# Changes to an antibody Fv against a bacterial cupin protein

The target is a bacterial cupin type-2 domain-containing protein: MFIFHKETTLEDLGNGVTRRILAHDGKMMAVEVNFEQGAIGPMHNHPHEQLTYVLSGEFEFTIGEEKHVVRAGDTLYKRPNIMHGCVCLKPGTLLDTFTPVREDFLKA

The starting Fv has these heavy and light chains: VH: QVQLVQSGAEVKKPGASVKVSCKASGYTFSYGIIHWVRQAPGQGLEWMGRILFGAGNTKYAPRLQDRVTMTRDTSTSTVYMELSSLRSEDTAVYYCASETPLGEYWGQGTTVTVSS VL: DVVMTQSPLSLPVTLGQPASISCKSSQSVVHSEGYNQLNWFQQRPGQSPRRLIYQISHRDPGVPDRFSGSGSGTDFTLKISRVEAEDVGVYYCLQGGLNQRLFGQGTRLEIK

Predicted structure:
């Protein structure tokens, strides 16, 4: 399966955050999330495992009790149901990957 | 530790403007979403709008968008809400609220009284 | 626009008894990374609002475990398992995260 970026839909999540659902099949899903400076990824959890690659920008992430600033090239692992959130310090983009597929993102 | 301190009570005449300030201390206020919410006497909460502190972008409630302006000063960690063309129904307590990944914090409120 | 409707608007409760407050959204609340948050707030007499519950069911720090939130889609509930005197106040549901914050009308909880 090929998913071409120009053919994806940019969804406005509000408050300076946008998202593109990328490739997803079987047990895996990739999602692009874009942040304006100061925008927030609210603290939340979900049963899906999540690996995040910072494509660009600078973010302060909270994962459980840990807080770190991360930048392009850094990766983050979020175990099932761990509370996590972020603040965008410099405008940027995250590549979020999930297993299993986030079916809740596919219901429009 | 986020603390939000708002400017003092105001008494205004119809047709005037009011500008309320909200000063934060703490690291998280320099980033995040700052909301303004008002509460008329005996009434519920009404969201007025929000400003992204970092980018300065605003979004206003449709009912108020022609009369409200929100700004921020990054050097003093302060946000401002200005409401113009005041009417008696604008008499309310005005709150700022900071939405952060770590929690949500509210100012003490600023009473604005509009009377002729 | 999304409308948040609470019931009841007035809730007299005997001390020590459970209480339940309903919040209904006119549109389905989509929970995607917490951006379509459904939150509950408490406002005690003479005080600023305080968030109790975020993202449907998560308690804020310092919120007693007698408070719980649940629900999905358009229907959400705040429960207090055993009402105490300090719980007197007005409770608001809120849908946030989509460039707006939309409050319910409020439910006034009183001890009878």
């Amino acid at each position: 399966m090929f998913i071409f970026h120009k053919e994806t839909t940019l969804e406005d999540l509000g408050n300076g955050v946008t998202r593109r659902i990328l490739a997803h099949d079987g047990k895996m899903m990739a999602v692009e999330v874009n942040f304006e400076q100061g925008a927030i990824g609210p603290m939340h959890n979900h049963p899906h495992e999540q690996l995040t690659y910072v494509l660009s920008g600078e973010f302060e992430f909270t994962i459980g009790e840990e807080k770190h600033v991360v930048r392009a090239g850094d990766t983050l692992y979020k175990r099932p149901n761990i509370m996590h959130g972020c603040v965008c310090l410099k405008p940027g983009t995250l590549l979020d990957t999930f297993t299993p597929v986030r079916e809740d993102f596919l219901k429009a | 530790q986020v603390q939000l301190v708002q400017s003092g009570a105001e008494v205004k005449k119809p047709g005037a403007s009011v500008k309320v300030s909200c000063k934060a201390s703490g690291y998280t206020f320099s980033y995040g979403i700052i909301h303004w919410v008002r509460q008329a006497p005996g009434q519920g909460l009404e969201w007025m709008g929000r400003i992204l502190f970092g980018a300065g972008n605003t979004k206003y409630a449709p009912r108020l968008q022609d009369r409200v302006t929100m700004t921020r000063d990054t050097s003093t960690s302060t946000v401002y809400m200005e409401l113009s063309s005041l009417r008696s129904e604008d008499t309310a307590v005005y709150y700022c609220a900071s939405e952060t990944p770590l929690g949500e914090y509210w100012g003490q409120g600023t009473t604005v009284t509009v009377s002729s | 626009d999304v409308v948040m409707t609470q019931s009841p608007l007035s809730l007299p409760v005997t001390l020590g008894q459970p209480a339940s407050i309903s919040c209904k959204s006119s549109q389905s609340v989509v929970h995607s990374e917490g951006y379509n948050q459904l939150n509950w707030f408490q406002q005690r007499p003479g005080q600023s609002p305080r968030r109790l519950i975020y993202q449907i069911s998560h308690r804020d720090p310092g919120v007693p475990d007698r408070f719980s939130g649940s629900g999905s889609g358009t229907d959400f509930t705040l429960k207090i398992s055993r009402v105490e005197a300090e719980d007197v106040g007005v409770y608001y549901c809120l849908q946030g995260g989509l460039n707006q914050r939309l409050f319910g009308q409020g439910t006034r909880l009183e001890i009878k």

Numbering runs sequentially along each chain. Every binding outcome comes from a prediction, and the structures too are computed rather than measured.

At the outset, the heavy chain covers target Asn15, Glu36 to Gly38, Ile40, Val87 and Leu89. The light chain meets target Leu13 to Asn15, Val17, Arg19, Pro42, His44, Arg102 and Phe105. The starting design is the first running best.

## Trial 1

Heavy-chain G32M with light-chain Y35M and Y54F sharply lowers predicted affinity. Heavy-chain Gly32 had formed a backbone hydrogen bond with target Gly38, and light-chain Tyr35 had rested on target Leu13, Val17 and Pro42. The variant cannot be placed reliably, so the cause is unresolved.

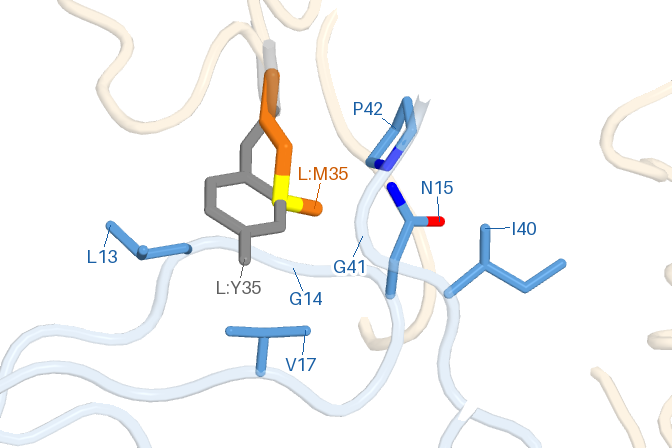
Light-chain Y35M near target Leu13, Val17 and Pro42, with the old side chain gray, the new one orange and the target blue. Each close-up shows one of several predicted models, with close polar atoms joined by dashes; the text follows the consensus of the predictions, so the two can differ.

## Trial 2

Introducing heavy-chain N57Q and P101Q with light-chain E33D and L98M is predicted to weaken binding greatly. No dependable pose emerges. The changes disturb several contacts at once, including heavy-chain Pro101 against hydrophobic target Ile40 and Val87, and light-chain Glu33's salt bridge to target Arg102.

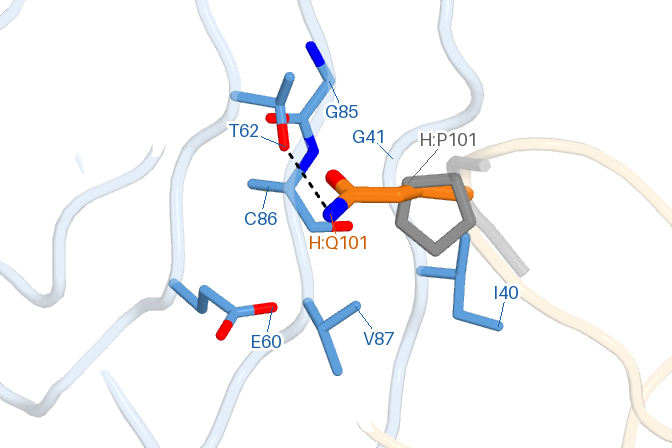
Heavy-chain P101Q near target Ile40 and Val87.

## Trial 3

The binder with heavy-chain E99W and light-chain N99E falls far below the running best in prediction. Heavy-chain Glu99 had only grazed target Ile40, while light-chain Asn99 had hydrogen-bonded to the target Asn15 backbone. The larger side chains may not fit, but the pose is too uncertain to tell.

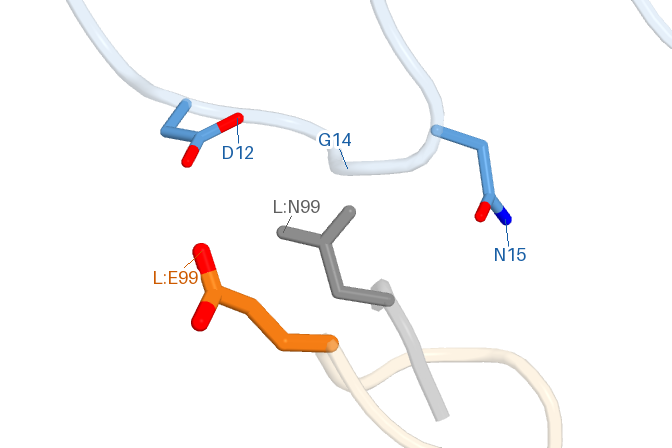
Light-chain N99E, overlaid on the earlier pose, near target Gly14 and Asn15.

## Trial 4

Should light-chain E33Q and Q55L be adopted, the target is expected to be held much more weakly. Both original residues touch target His44. Glutamine lacks the charge that pairs with target Arg102, and leucine removes a polar amide, but without a trustworthy pose neither explanation can be confirmed.

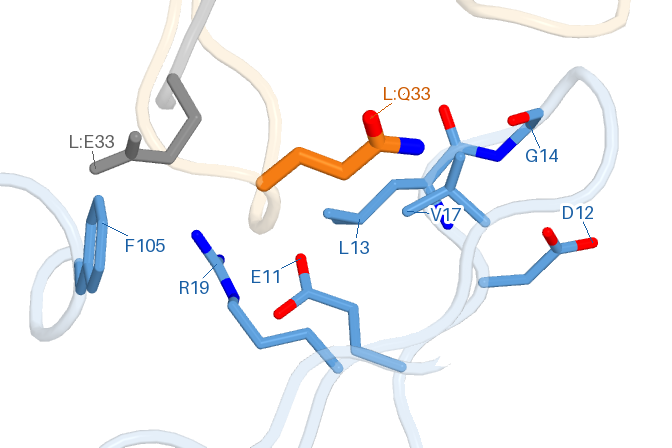
Light-chain E33Q, overlaid on the earlier pose, near target Arg19 and Phe105.

## Trial 5

When heavy-chain I33W and light-chain Y35I and Y54E are introduced, modelled binding declines steeply. Tryptophan adds bulk where heavy-chain Ile33 had fitted against target Asn15 and Ile40, and the light chain loses two aromatic rings. The pose is again unresolved, and the starting design stands.

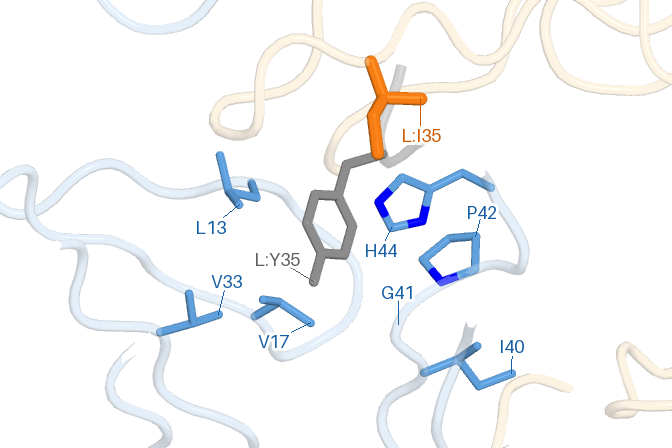
Light-chain Y35I, overlaid on the earlier pose, near target Leu13, Val17 and Pro42.

## Trial 6

In silico, heavy-chain E99K and P101G with light-chain L98M should lower affinity substantially. The changes reverse a charge near target Ile40, swap a rigid proline for flexible glycine, and replace the leucine lying on target Leu13. No credible pose is available to separate their effects.

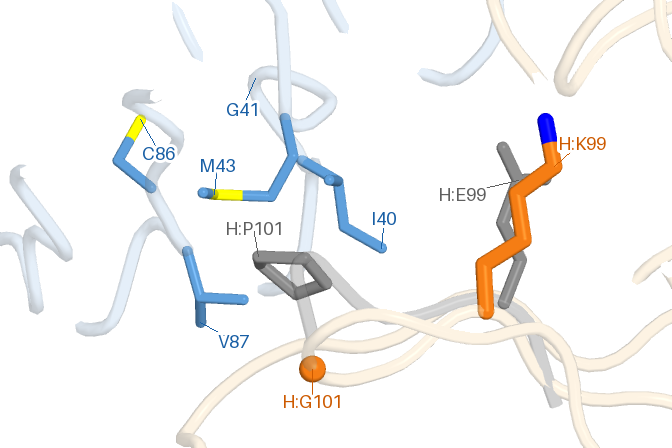
Heavy-chain P101G and E99K, overlaid on the earlier pose, near target Ile40 and Val87.

## Trial 7

Heavy-chain L52I with light-chain H58Y greatly raises predicted affinity, and both are carried forward. In heavy-chain CDR-H2, Ile52 keeps leucine's contact with target Asn15 and adds Gly38. In light-chain CDR-L2, His58 had only brushed target Met83, whereas Tyr58 lies against His44 and Met83 and hydrogen-bonds to Asn45's side chain and backbone.

Light-chain Tyr54 also gains a hydrogen bond to the target Met43 backbone. Tyrosine's longer reach and hydroxyl plausibly anchor this loop, although neither change is tested alone.

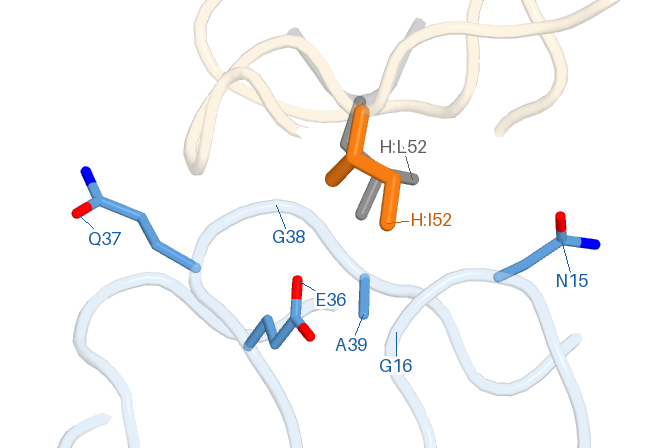
Heavy-chain L52I near target Asn15 and Gly38.

## Trial 8

Introducing heavy-chain N57S and G103Y with light-chain E33D and L98K raises predicted binding, and all four enter the running best. Light-chain Glu33 by now only grazes the target, while the shorter Asp33 forms a salt bridge with target Arg19, despite nearby Glu11. This may help, though E33D was also part of the weaker variant in trial 2.

Heavy-chain Ser57 preserves the hydrogen bond to target Glu36, and heavy-chain Tyr103 makes no lasting contact. Light-chain Lys98 gives up leucine's packing on target Asp12 and Leu13.

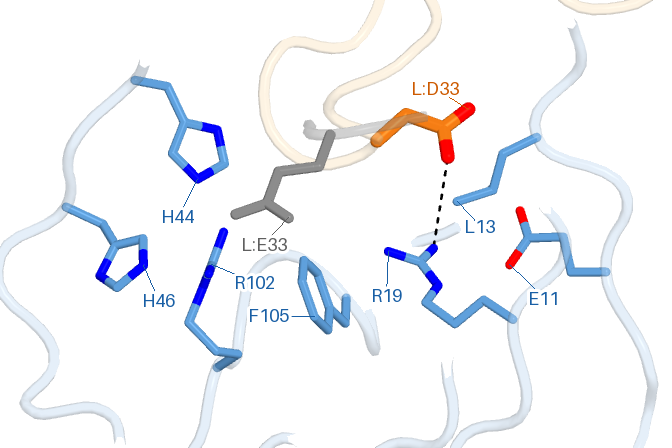
Light-chain E33D near target Glu11 and Arg19.

## Trial 9

The binder with heavy-chain R50G and L102S and light-chain S32N is predicted to underperform the running best. The heavy chain loses Arg50's hydrogen bond to target Asn15 and most of Leu102's hydrophobic contact with target Met43. These losses probably outweigh new links from light-chain Asn32 to target Arg102 and from heavy-chain Lys59 to target Asp12.

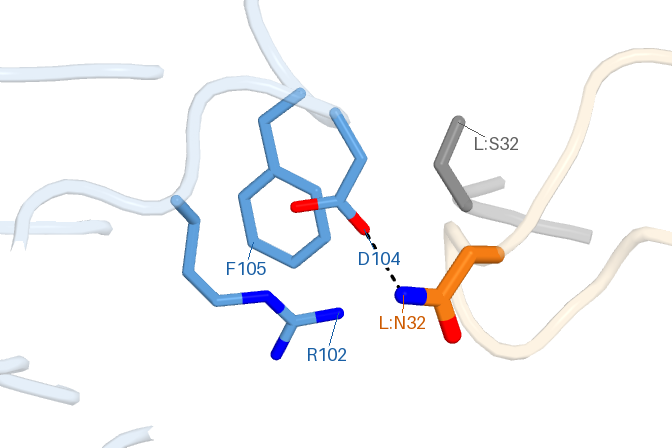
Light-chain S32N near target Arg102 and Asp104.

## Trial 10

Should heavy-chain A55S and P101Y and light-chain N99D be adopted, the target is expected to be held more tightly. All three are kept. In heavy-chain CDR-H3, Pro101 had touched target Ile40 and formed a backbone hydrogen bond with Met43. Tyr101 retains both, extends across target Met43 and Gly85 to Val87, and hydrogen-bonds to Glu60 and Thr62. A ring tipped with a hydroxyl appears well suited to this hydrophobic patch with a polar edge.

Heavy-chain Ser55 takes over the hydrogen bond to target Glu36 from Ser57. Light-chain position 99 makes no steady contact before or after.

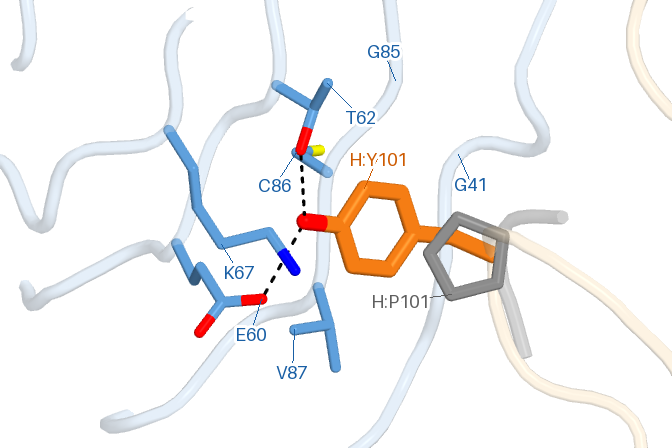
Heavy-chain P101Y near target Glu60, Thr62 and Val87.

## Trial 11

When heavy-chain S57G and Y101K are introduced, predicted binding drops sharply. Lys101 forms a salt bridge with target Glu60 and still bonds to Thr62, but loses the packing on Ile40 and Val87. Since heavy-chain Ser57 was scarcely in contact, the result suggests that charge pairing cannot replace the ring.

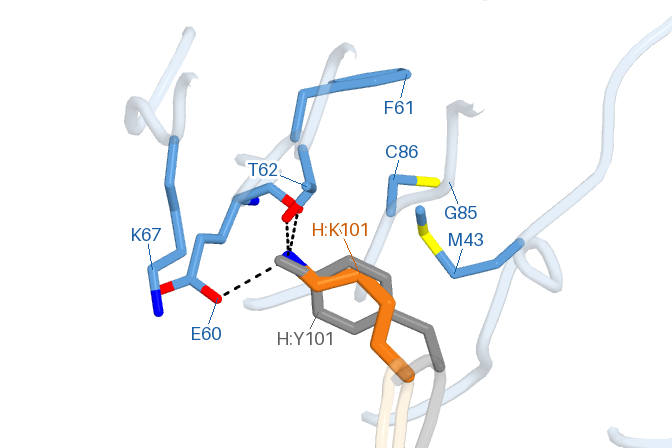
Heavy-chain Y101K near target Glu60 and Thr62.

## Trial 12

In silico, light-chain H31Y and Y35F should leave affinity about the same, and they are not kept. Light-chain Phe35 loses tyrosine's hydrogen bond to target Glu11 but stays on Leu13 and adds Val17, so the hydroxyl seems dispensable. Light-chain Tyr31 only skims target Asn45.

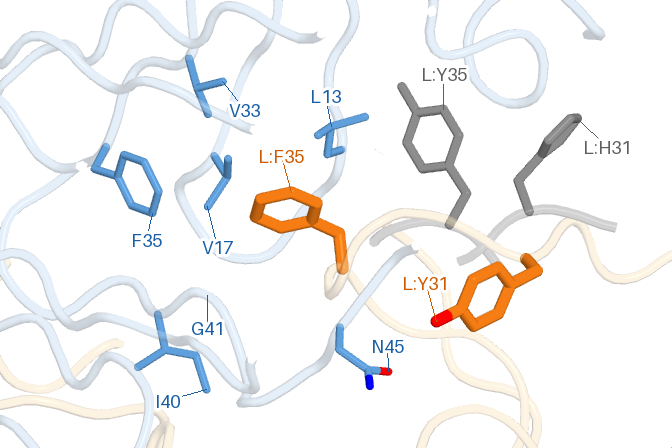
Light-chain Y35F and H31Y near target Leu13, Val17 and Asn45, with the old binder overlaid on the new pose.

## Trial 13

Heavy-chain I52L and Y101P with light-chain K98L, all reversions, greatly lower predicted affinity. Heavy-chain Pro101 keeps only the contact with target Ile40 and the Met43 backbone bond, probably the main cost. Heavy-chain Leu52 trades target Gly38 for Glu36, and light-chain Leu98's renewed hold on target Leu13 does not compensate.

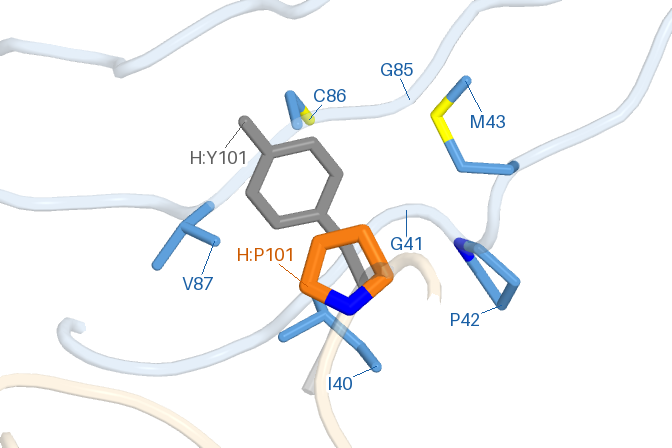
Heavy-chain Y101P near target Ile40, Met43 and Val87.

## Trial 14

Introducing light-chain S32G, D33Y, Q55L and K98H is predicted to leave binding roughly intact, and the running best stays. Light-chain Asp33, which now just rests on target Phe105, gives way to a tyrosine with only glancing contacts. Light-chain Gly32 and Leu55 are similarly peripheral, while light-chain His98 gains a hydrogen bond to the target Asp12 backbone. These positions appear tolerant in this background.

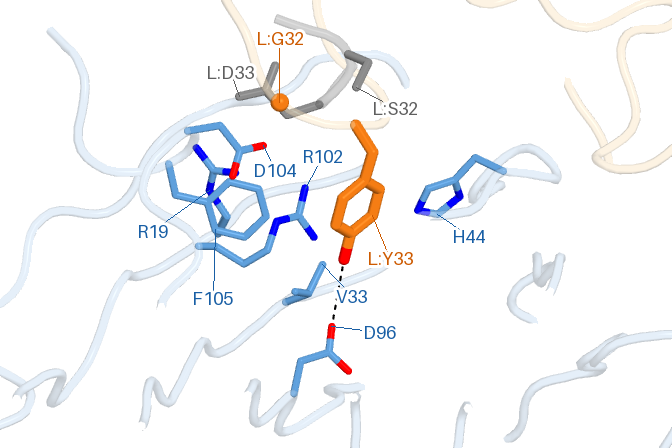
Light-chain D33Y and S32G near target Arg102, Asp104 and Phe105.

## Trial 15

The binder with heavy-chain I33Y, R50Y and E99V and light-chain D33Y is predicted to bind far more weakly than the running best. Both new heavy-chain tyrosines hydrogen-bond to the target Asn15 backbone, and light-chain Tyr33 reaches target Leu13, Val17, Val33 and Phe35.

However, heavy-chain Ile52 loses target Asn15, heavy-chain Tyr101 loses its packing on Glu60, and light-chain Tyr35 leaves Leu13. Heavy-chain Val99 also loosens the contact with target Ile40. The added rings may crowd their neighbours, though the contacts do not fully explain so large a drop.

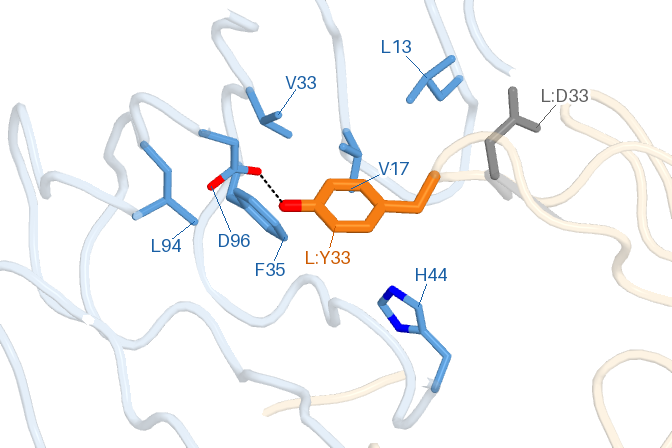
Light-chain D33Y near target Leu13, Val17, Val33 and Phe35.

## Trial 16

Should heavy-chain Y31K, G54N, S57N and Y101P be adopted, the modelled hold on the target is much weaker. Heavy-chain Tyr31 had covered target Gly38, Val87 and Leu89, whereas Lys31 keeps Val87 and pairs with Glu60. Heavy-chain Asn54 and Asn57 engage target Gln37 and Glu36, respectively.

The pose shifts nonetheless, breaking heavy-chain Gly32's backbone bond to target Gly38 and heavy-chain Ser55's bond to Glu36. Removing both aromatic rings is the likely cause.

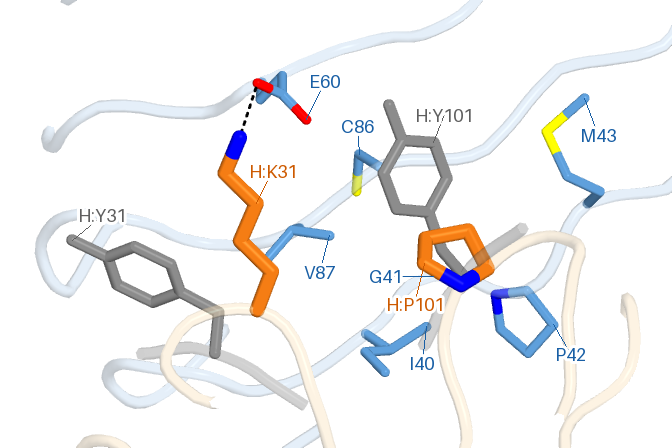
Heavy-chain Y101P and Y31K near target Ile40, Glu60 and Val87.

## Trial 17

When only heavy-chain Y31K and Y101P are introduced, computed binding again declines steeply, so this pair is sufficient for a large loss. The binder shifts: Lys31 has no stable partner, and Pro101 moves to target Asn15, Gly38 and Ala39. Hydrogen bonds from heavy-chain Gly32 and light-chain Tyr54 to the target backbone disappear.

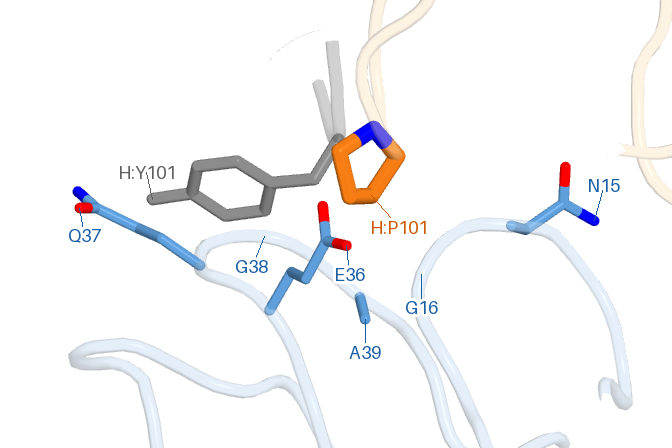
Heavy-chain Y101P near target Asn15, Gly38 and Ala39, with the old binder overlaid on the new pose.

## Trial 18

In silico, heavy-chain T100K and Y101P with light-chain Y35F should lower affinity greatly. The pose moves, heavy-chain Pro101 again lands by target Asn15, Gly38 and Ala39, and heavy-chain Lys100 finds no partner. Light-chain Phe35, tolerated in trial 12, now only brushes target Pro42. The loss of heavy-chain Tyr101 is again the likeliest explanation.

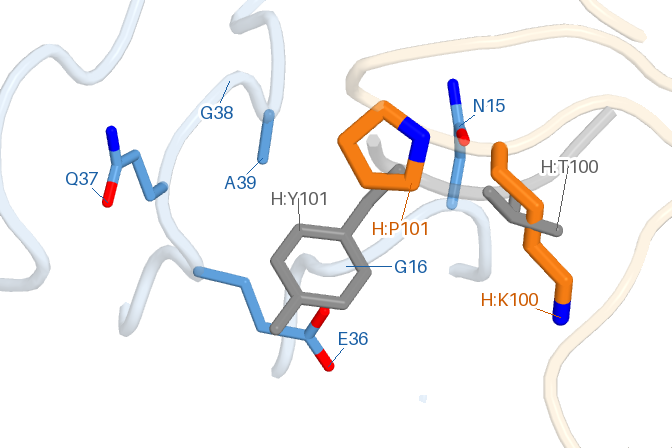
Heavy-chain Y101P and T100K near target Asn15, Gly38 and Ala39, with the old binder overlaid on the new pose.

## Final design

The best design comes from trial 10. It carries heavy-chain L52I, A55S, N57S, P101Y and G103Y, and light-chain E33D, H58Y, L98K and N99D. Its interface is confidently modelled, and its predicted binding is far stronger than the starting design's.

Its sequences are: VH: QVQLVQSGAEVKKPGASVKVSCKASGYTFSYGIIHWVRQAPGQGLEWMGRIIFGSGSTKYAPRLQDRVTMTRDTSTSTVYMELSSLRSEDTAVYYCASETYLYEYWGQGTTVTVSS VL: DVVMTQSPLSLPVTLGQPASISCKSSQSVVHSDGYNQLNWFQQRPGQSPRRLIYQISYRDPGVPDRFSGSGSGTDFTLKISRVEAEDVGVYYCLQGGKDQRLFGQGTRLEIK

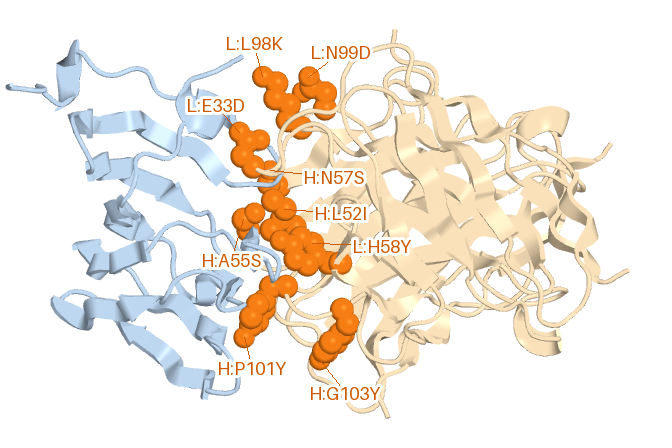
The final complex, with the target pale blue, the binder pale orange and side chains that differ from the start as orange spheres.

## What the predictions favor

The predictions favor tyrosines that combine packing with hydrogen bonding. Heavy-chain Tyr101 spans target Ile40, Met43 and Val87 and reaches Glu60 and Thr62. Every variant that replaces it fares far worse, although it is never changed alone. Light-chain Tyr58 and Tyr54 hold target Met43 to Asn45, and heavy-chain Tyr31 covers target Val87 and Leu89.

Around target Asn15 and Glu36 to Ile40, the favored heavy chain has Gly32 for a close backbone approach, compact hydrophobic Ile33 and Ile52, and hydrogen-bond donors Arg50 and Ser55. Heavy-chain Leu102 supplies hydrophobic contact with target Met43. Light-chain position 35 accepts either tyrosine or phenylalanine against target Leu13, and light-chain positions 32, 33, 55 and 98 appear permissive once the rest is in place.

The predictions argue against trading the heavy-chain rings at 31 and 101 for lysine, even when a salt bridge to target Glu60 forms, and against returning position 101 to proline. They also disfavor combinations that put bulky aromatics at heavy-chain 33 and 50, or that strip away heavy-chain Arg50 and Leu102.